Varying a minibinder against the ribonuclease P protein

The binder covers a surface of the Bacteroidota ribonuclease P protein component where a helix lies beside a beta sheet. Hydrophobic side chains line the middle of this site, with lysines and arginines along its border. The 68-residue minibinder meets it with a strand, its second helix and several loops.

Target: MTEAYSTDCKKTFSKQEKLCSAKAIENIFANGNSFVAYPLRVVYLFSDEDNKENQYASVMISVAKKKFKRAVKRNRVKRLIREAYRLNKSSLSELLQIHNKRLDIAFLYLKTELPTYAEIEKAMQKAQILLSDKIRKIEQTE

Starting binder: QLNVSLSGYSISELRQYARENGIDYNYDVVDAGEDDVPDEEAPEEVEYRRLLFGVYMYLYLKMLEQQQ

The predicted pose of the binder on its target:
């Protein structure tokens, strides 16, 4: 009777979260919107998605060479953003699944100085709240 | 929202455009999670996605600067 519902809440990046197709890149810039959760600009696009493979999001991160000429600094900023996203995505991922939506995100780092993790996490939490509010508004109009 | 499409351009054309405009597409377009599988993706396909992201981001930022 009861099939075992696997409720594996994964806090890791899945392979499909890691892949960003050329089509997704084109769509996010052609049809997406953005907001600032300083020190991040967040470019995002919601779309309808077939949830057969449990794929809800893809993430791109940009830290411009103009802001940091040394790769080690750029990589540090990227790691902080990835970690903050990974640790704070669970609630948004649940909303995406419930609403049968896909989210594609590009994060752009806006400062020329290295951030603290706390600064990035605060911005990421604000971004997650704003994105969650936007998906709830989609439900109300559909 | 950017009202430009790059879908009609080849990888060679995007490389040329990036070179001509000083676009550094080597910033890490990090598909989230760097530990995943490189061997199954063609290097050219990965480069193409990076070029697309780099050029689109360049155009998007210029659009935003003009709206100020």
């Amino acid at each position: 009777m009861t099939e075992a519902y696997s409720t594996d809440c994964k806090k890791t990046f899945s392979k499909q979260e890691k892949l960003c197709s050329a089509k997704a890149i084109e769509n996010i810039f052609a049809n997406g919107n953005s907001f600032v959760a300083y020190p991040l600009r967040v470019v995002y696009l919601f779309s309808d998605e077939d949830n057969k493979e449990n794929q809800y999001a893809s993430v791109m991160i940009s830290v411009a060479k103009k802001k940091f000429k040394r790769a080690v600094k750029r990589n540090r900023v990227k790691r902080l953003i990835r970690e903050a996203y990974r640790l704070n995505k669970s609630s948004l991922s649940e909303l995406l699944q419930i609403h049968n939506k896909r989210l594609d995100i590009a994060f752009l780092y806006l400062k020329t100085e290295l951030p603290t993790y706390a600064e990035i996490e605060k911005a990421m939490q604000k971004a997650q709240i704003l994105l969650s509010d936007k998906i709830r508004k989609i439900e109300q109009t559909e | 929202q950017l009202n430009v499409s790059l879908s009609g351009y080849s990888i060679s054309e995007l490389r040329q455009y990036a070179r001509e405009n000083g676009i550094d597409y080597n910033y890490d377009v990090v598909d989230a999670g760097e530990d995943d599988v490189p061997d199954e993706e063609a290097p050219e396909e990965v480069e193409y996605r990076r070029l697309l992201f780099g050029v689109y981001m360049y155009l998007y930022l210029k659009m935003l600067e003009q709206q100020q």

All structures and effects on binding are computed with a model, and none is measured. Each step mutates the reference, meaning the best design so far, and is compared with it.

Step 1, D35E, is predicted to improve binding. The binder's loop residue Asp35 has no stable target contact, whereas the longer glutamate just reaches the target's Arg82. Bringing a negative charge nearer this basic residue may help, though the contact is marginal. The binder's N-terminal loop also trades contacts with target Asn31 for others with Ala22 and Glu26. D35E joins the reference.

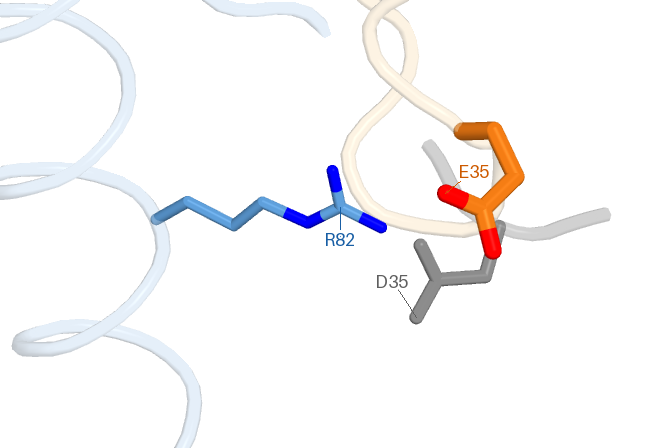
D35E beside target Arg82, with the old side chain in gray, the new one in orange and the target in blue. In every panel, a dashed line is a polar contact in that particular model; only those that persist from model to model count as bonds in the text.

In step 2, E34Q+Y56F, predicted affinity is lower. Binder loop position 34 loses its charge but keeps its backbone hydrogen bond to target Arg82. On the binder's helix, Phe56 still lies against target Glu26 and Phe29 and adds Ile25, but lacks the hydroxyl that bonded to Glu26. Either the missing charge or the missing bond could matter, and neither mutation is kept.

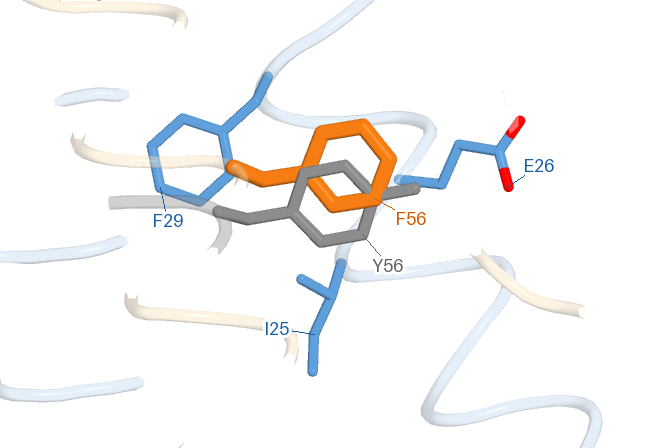
Y56F with target Ile25, Glu26 and Phe29.

Step 3 tries L2H+L52I, which is predicted to impair binding. In the binder's helix, Ile52 touches target Ala22 and Ile25 as leucine did. In its N-terminal loop, His2 gives up the contact of Leu2 with target Phe29, and nearby hydrogen bonds to target Glu26 disappear. The loop looks the likelier cause, although the mutations are not separated. Both are dropped.

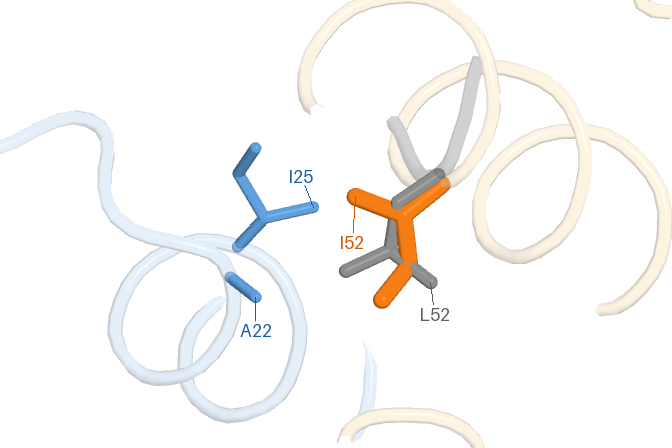
L52I with target Ala22 and Ile25, the old binder overlaid on the new pose.

L2R alone, in step 4, lowers predicted affinity and is set aside. Like histidine, arginine finds no lasting contact, which suggests that a nonpolar side chain helps hold this loop against the ring of target Phe29.

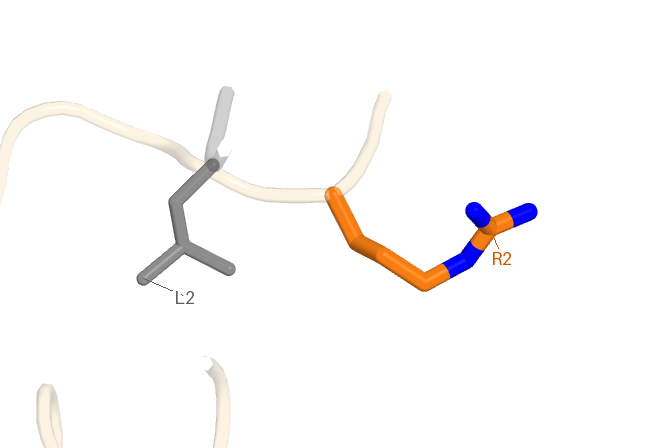
L2R, the old binder overlaid on the new pose, with no target residue near enough to draw.

With V29M+L52F in step 5, predicted affinity is much lower. The binder's strand residue Val29 only grazes the target, while methionine settles against target Met60. Binder Phe52 keeps target Ala22 and Ile25 and extends to Glu26, as the N-terminal loop loses contacts with that same glutamate. The larger ring may crowd the loop, but the methionine could share the blame. The reference stands.

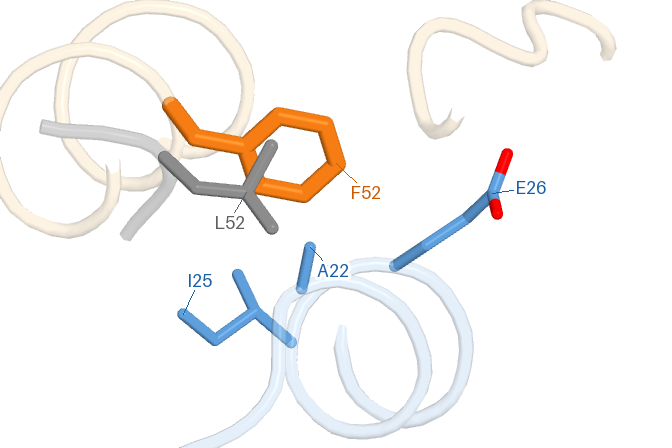
L52F with target Ala22, Ile25 and Glu26.

Step 6, A32E, is predicted to impair binding severely. Just past the binder's strand, Ala32 rests on target Val59 and uses its backbone to hydrogen-bond with Val59 and Arg82. Glutamate loses these contacts and forms a salt bridge with target Lys89, and the binder shifts. A charge seems poorly suited to the spot alanine occupies, so alanine stays.

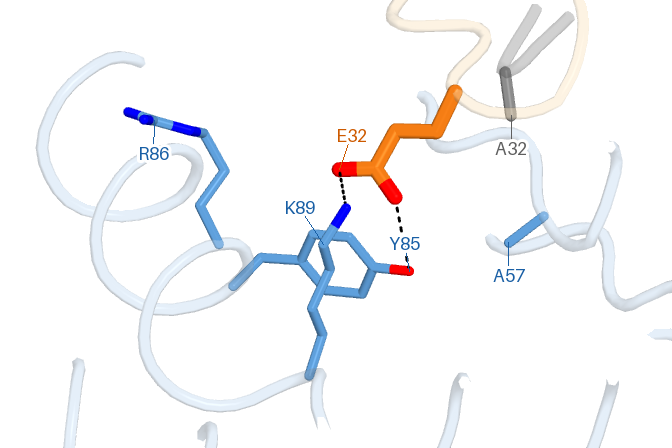
A32E with target Ala57, Tyr85, Arg86 and Lys89, the old binder overlaid on the new pose.

For Y27F+E47R, step 7, predicted affinity is higher. On the binder's strand, Phe27 covers target Ala64 and Leu108 as tyrosine did, and these nonpolar partners may prefer a ring without a hydroxyl. Binder helix position 47 has no stable contact before or after. Elsewhere, binder Leu64 meets target Arg41, and binder Asp39 loses a salt bridge to target Lys65. The contacts do not reveal which mutation helps, and both are carried forward.

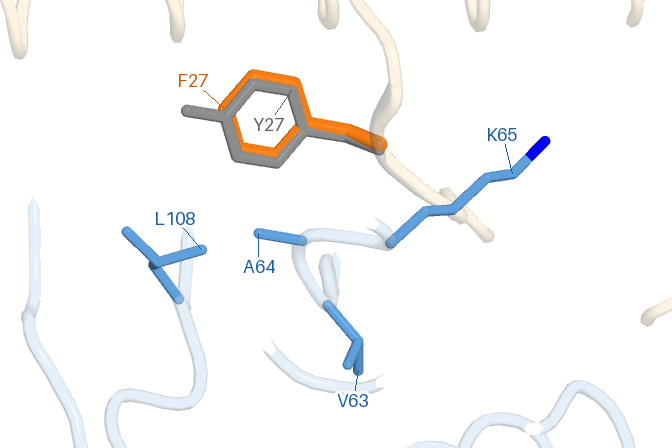
Y27F with target Val63, Ala64, Lys65 and Leu108.

Step 8, L2V, leaves predicted affinity about the same. Valine preserves the contact with target Phe29 and adds a backbone hydrogen bond to it. This fits the idea that binder position 2 needs a hydrophobic side chain, with some freedom in size. The reference retains leucine.

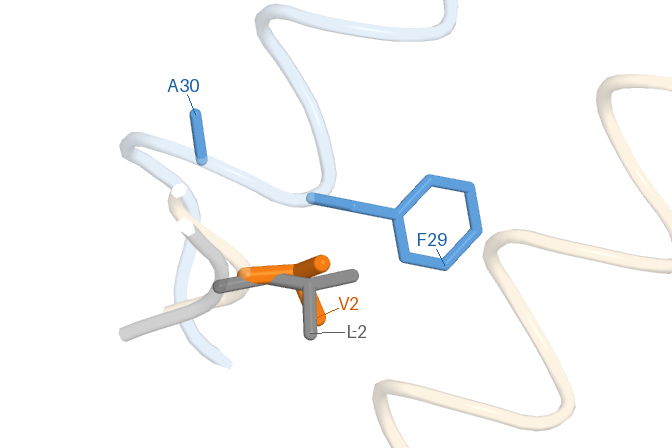
L2V with target Phe29 and Ala30.

Y48R, in step 9, is predicted to improve binding. At this position on the binder's helix, both residues merely brush target Ala22, so direct contact explains little. However, binder Arg49 now lies against Ala22, and both it and binder Asp31 hydrogen-bond to the backbone of target Cys20. The benefit may therefore be indirect. Y48R enters the reference.

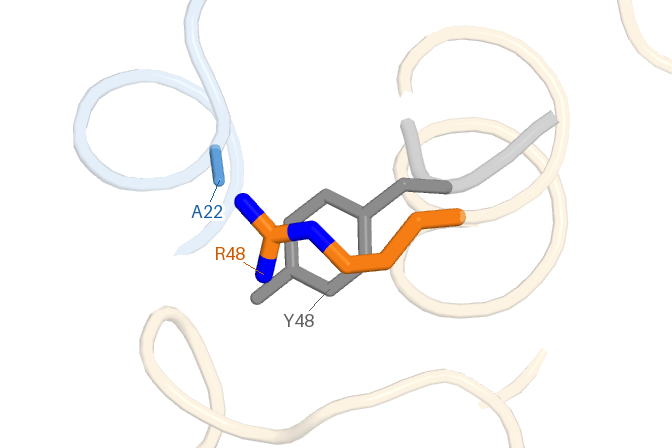
Y48R with target Ala22.

Step 10 combines M57V+L64E, and predicted affinity is far lower. On the binder's helix, Met57 spans target Phe29 and Leu108, whereas the shorter valine reaches only Leu108 and is generally less favorable in helices. Binder Glu64 keeps leucine's contact with target Arg41 and adds a salt bridge. Poorer hydrophobic packing is a plausible cause, though neither mutation is tested alone. Both are discarded.

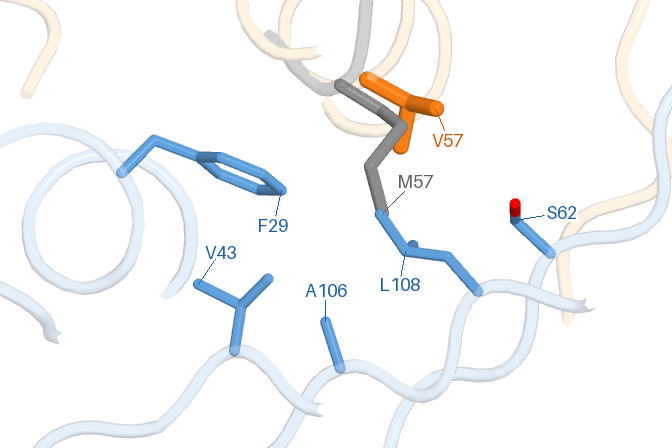
M57V with target Phe29, Val43, Ser62, Ala106 and Leu108.

D31S, step 11, is predicted to make little difference to binding. The binder's strand residue Asp31 hydrogen-bonds to the backbone of target Cys20 and touches Met60, while serine simply rests against Cys20. Binder Tyr60 gains a bond to the backbone of target Ser34, which may compensate. Aspartate appears replaceable but remains in the reference.

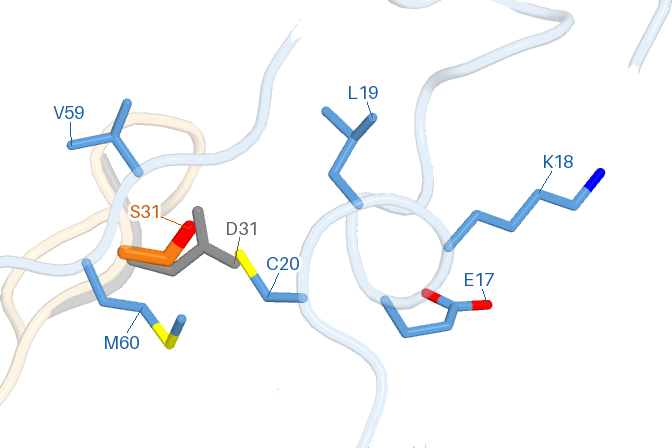
D31S with target Lys18, Leu19, Cys20 and Met60 among the surrounding residues.

Step 12, S7N+A32I, is predicted to impair binding strongly. Binder Ile32 keeps alanine's backbone bonds and adds packing against target Ile61, Arg82 and Tyr85. In the binder's N-terminal loop, Asn7 still touches target Ala22 and Glu26, but its backbone bond to Glu26 is gone, as are the bonds from binder Leu6 and Tyr56. The cost could lie in this disturbed network or in fitting a branched side chain at position 32. Neither mutation is retained.

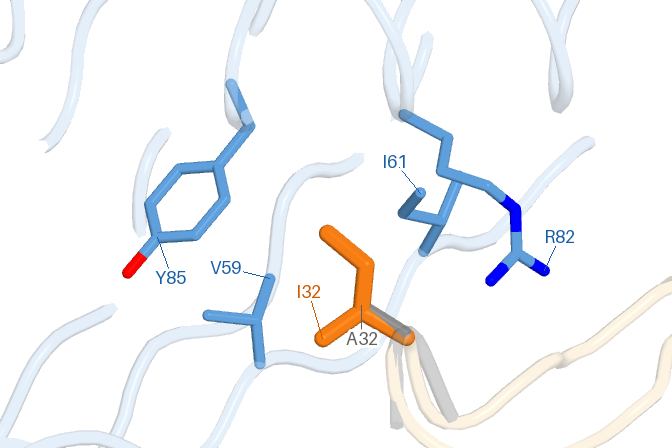
A32I with target Val59, Ile61, Arg82 and Tyr85.

After Y56R in step 13, predicted affinity is lower. Arginine replaces tyrosine's hydrogen bond to target Glu26 with a salt bridge and still touches Phe29, but binder Leu2 and Ser7 lose contacts with the same pair. Tyrosine may support this cluster through both its ring and its hydroxyl, which would also fit step 2. It stays in place.

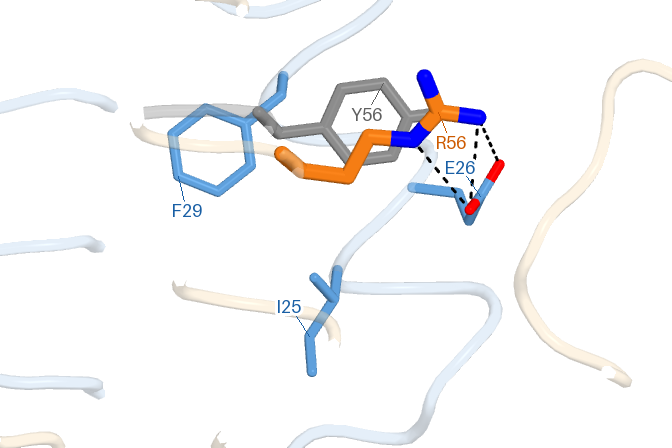
Y56R with target Ile25, Glu26 and Phe29.

Step 14, V30Q+E34D, yields no clear change in predicted affinity. On the binder's strand, Gln30 maintains backbone pairing with target Ile61 but loses valine's packing against Ile61 and Lys78. Binder Asp34 exchanges a backbone bond to target Arg82 for a salt bridge with Lys18. The effects may cancel or may both be small, and the reference is unchanged.

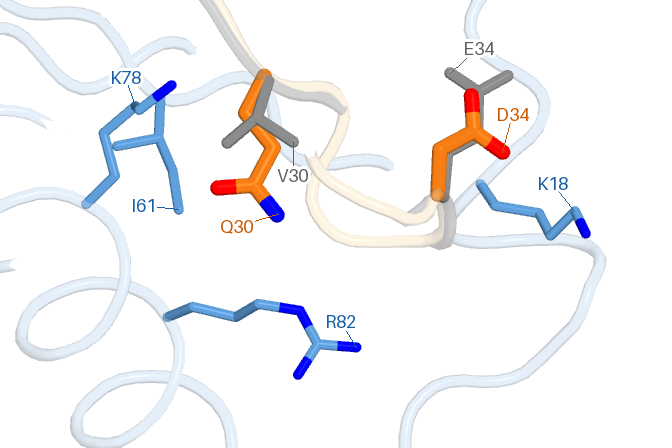
V30Q+E34D with target Lys18, Ile61, Lys78 and Arg82.

In step 15, D28E is predicted to impair binding. Either acid on the binder's strand pairs with the backbone of target Val63 and forms salt bridges with Arg74 and Lys78. Further along, however, binder Val30 loses its packing against target Ile61, and binder Asp31 its bond to target Cys20. The extra methylene may nudge the strand out of its best fit, so aspartate is kept.

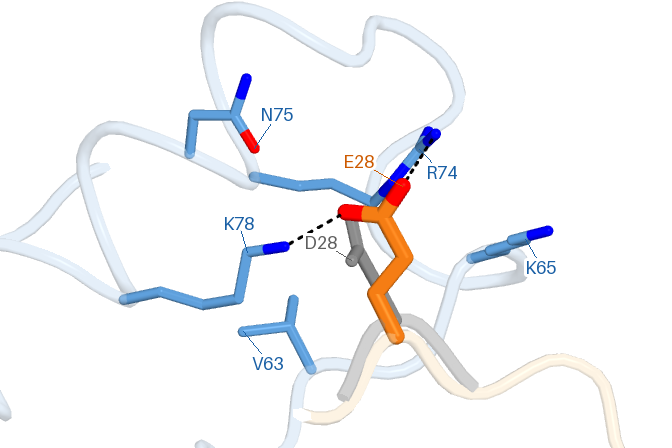
D28E with target Val63, Lys65, Arg74, Asn75 and Lys78.

With A32L in step 16, predicted affinity is essentially unchanged. Leucine retains the backbone pairing with target Val59 and reaches Ile61, Arg82 and Tyr85, but loses the backbone bond to Arg82. There seems to be room for a larger nonpolar residue, so size alone is unlikely to explain steps 6 and 12. The added contacts bring no clear gain, and alanine remains.

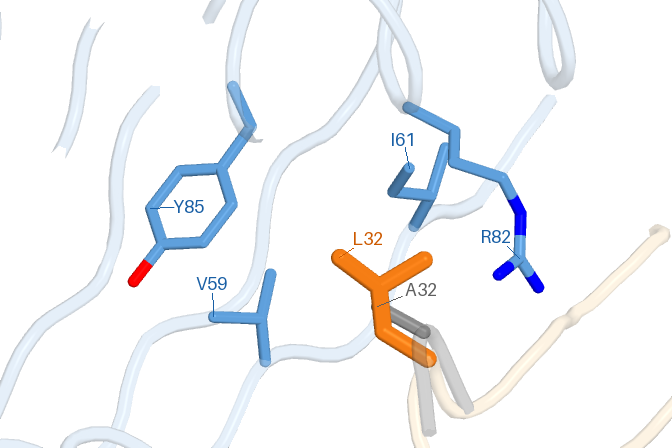
A32L with target Val59, Ile61, Arg82 and Tyr85.

The best design overall is the reference from step 9, carrying Y27F+D35E+E47R+Y48R. Its predicted affinity is much higher than that of the start, and its interface is modelled with confidence.

Final binder: QLNVSLSGYSISELRQYARENGIDYNFDVVDAGEEDVPDEEAPEEVRRRRLLFGVYMYLYLKMLEQQQ

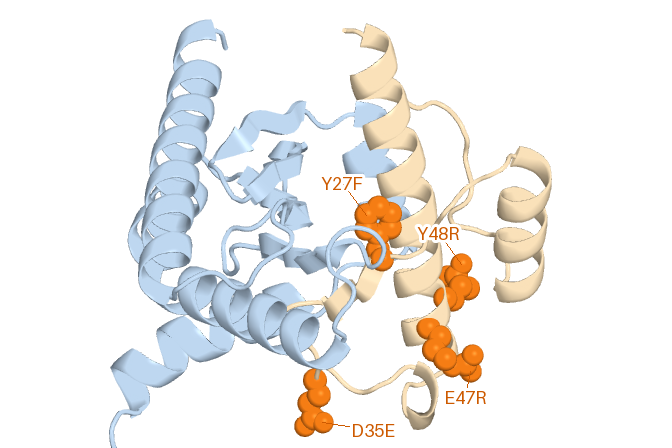
The final complex, with the target in pale blue, the binder in pale orange and the side chains that differ from the start as orange spheres.

The predictions favor a binder whose strand and flanking loops pair with the target backbone from Val59 to Lys65. Along this stretch, the preferred binder has phenylalanine at 27, a short acid at 28 facing target Arg74 and Lys78, and alanine or leucine at 32. Its helix covers target Ala22, Ile25, Phe29 and Leu108 using Leu52, Phe53, Met57 and Tyr60, while its Arg49 bonds to target Cys20. Around target Glu26 and Phe29, the favored binder residues are Tyr56, Ser7 and an aliphatic side chain at 2. At the binder's rim, Glu35 and Arg48 are preferred despite little direct contact.

The predictions argue against arginine at binder position 2 or 56 and glutamate at 28 or 32. Histidine at 2, a bulky ring at 52 and a shorter side chain at 57 are also suspect, though seen only in paired mutations. Variants that gain a salt bridge at the expense of existing packing and hydrogen bonds are predicted to bind no better, and usually worse.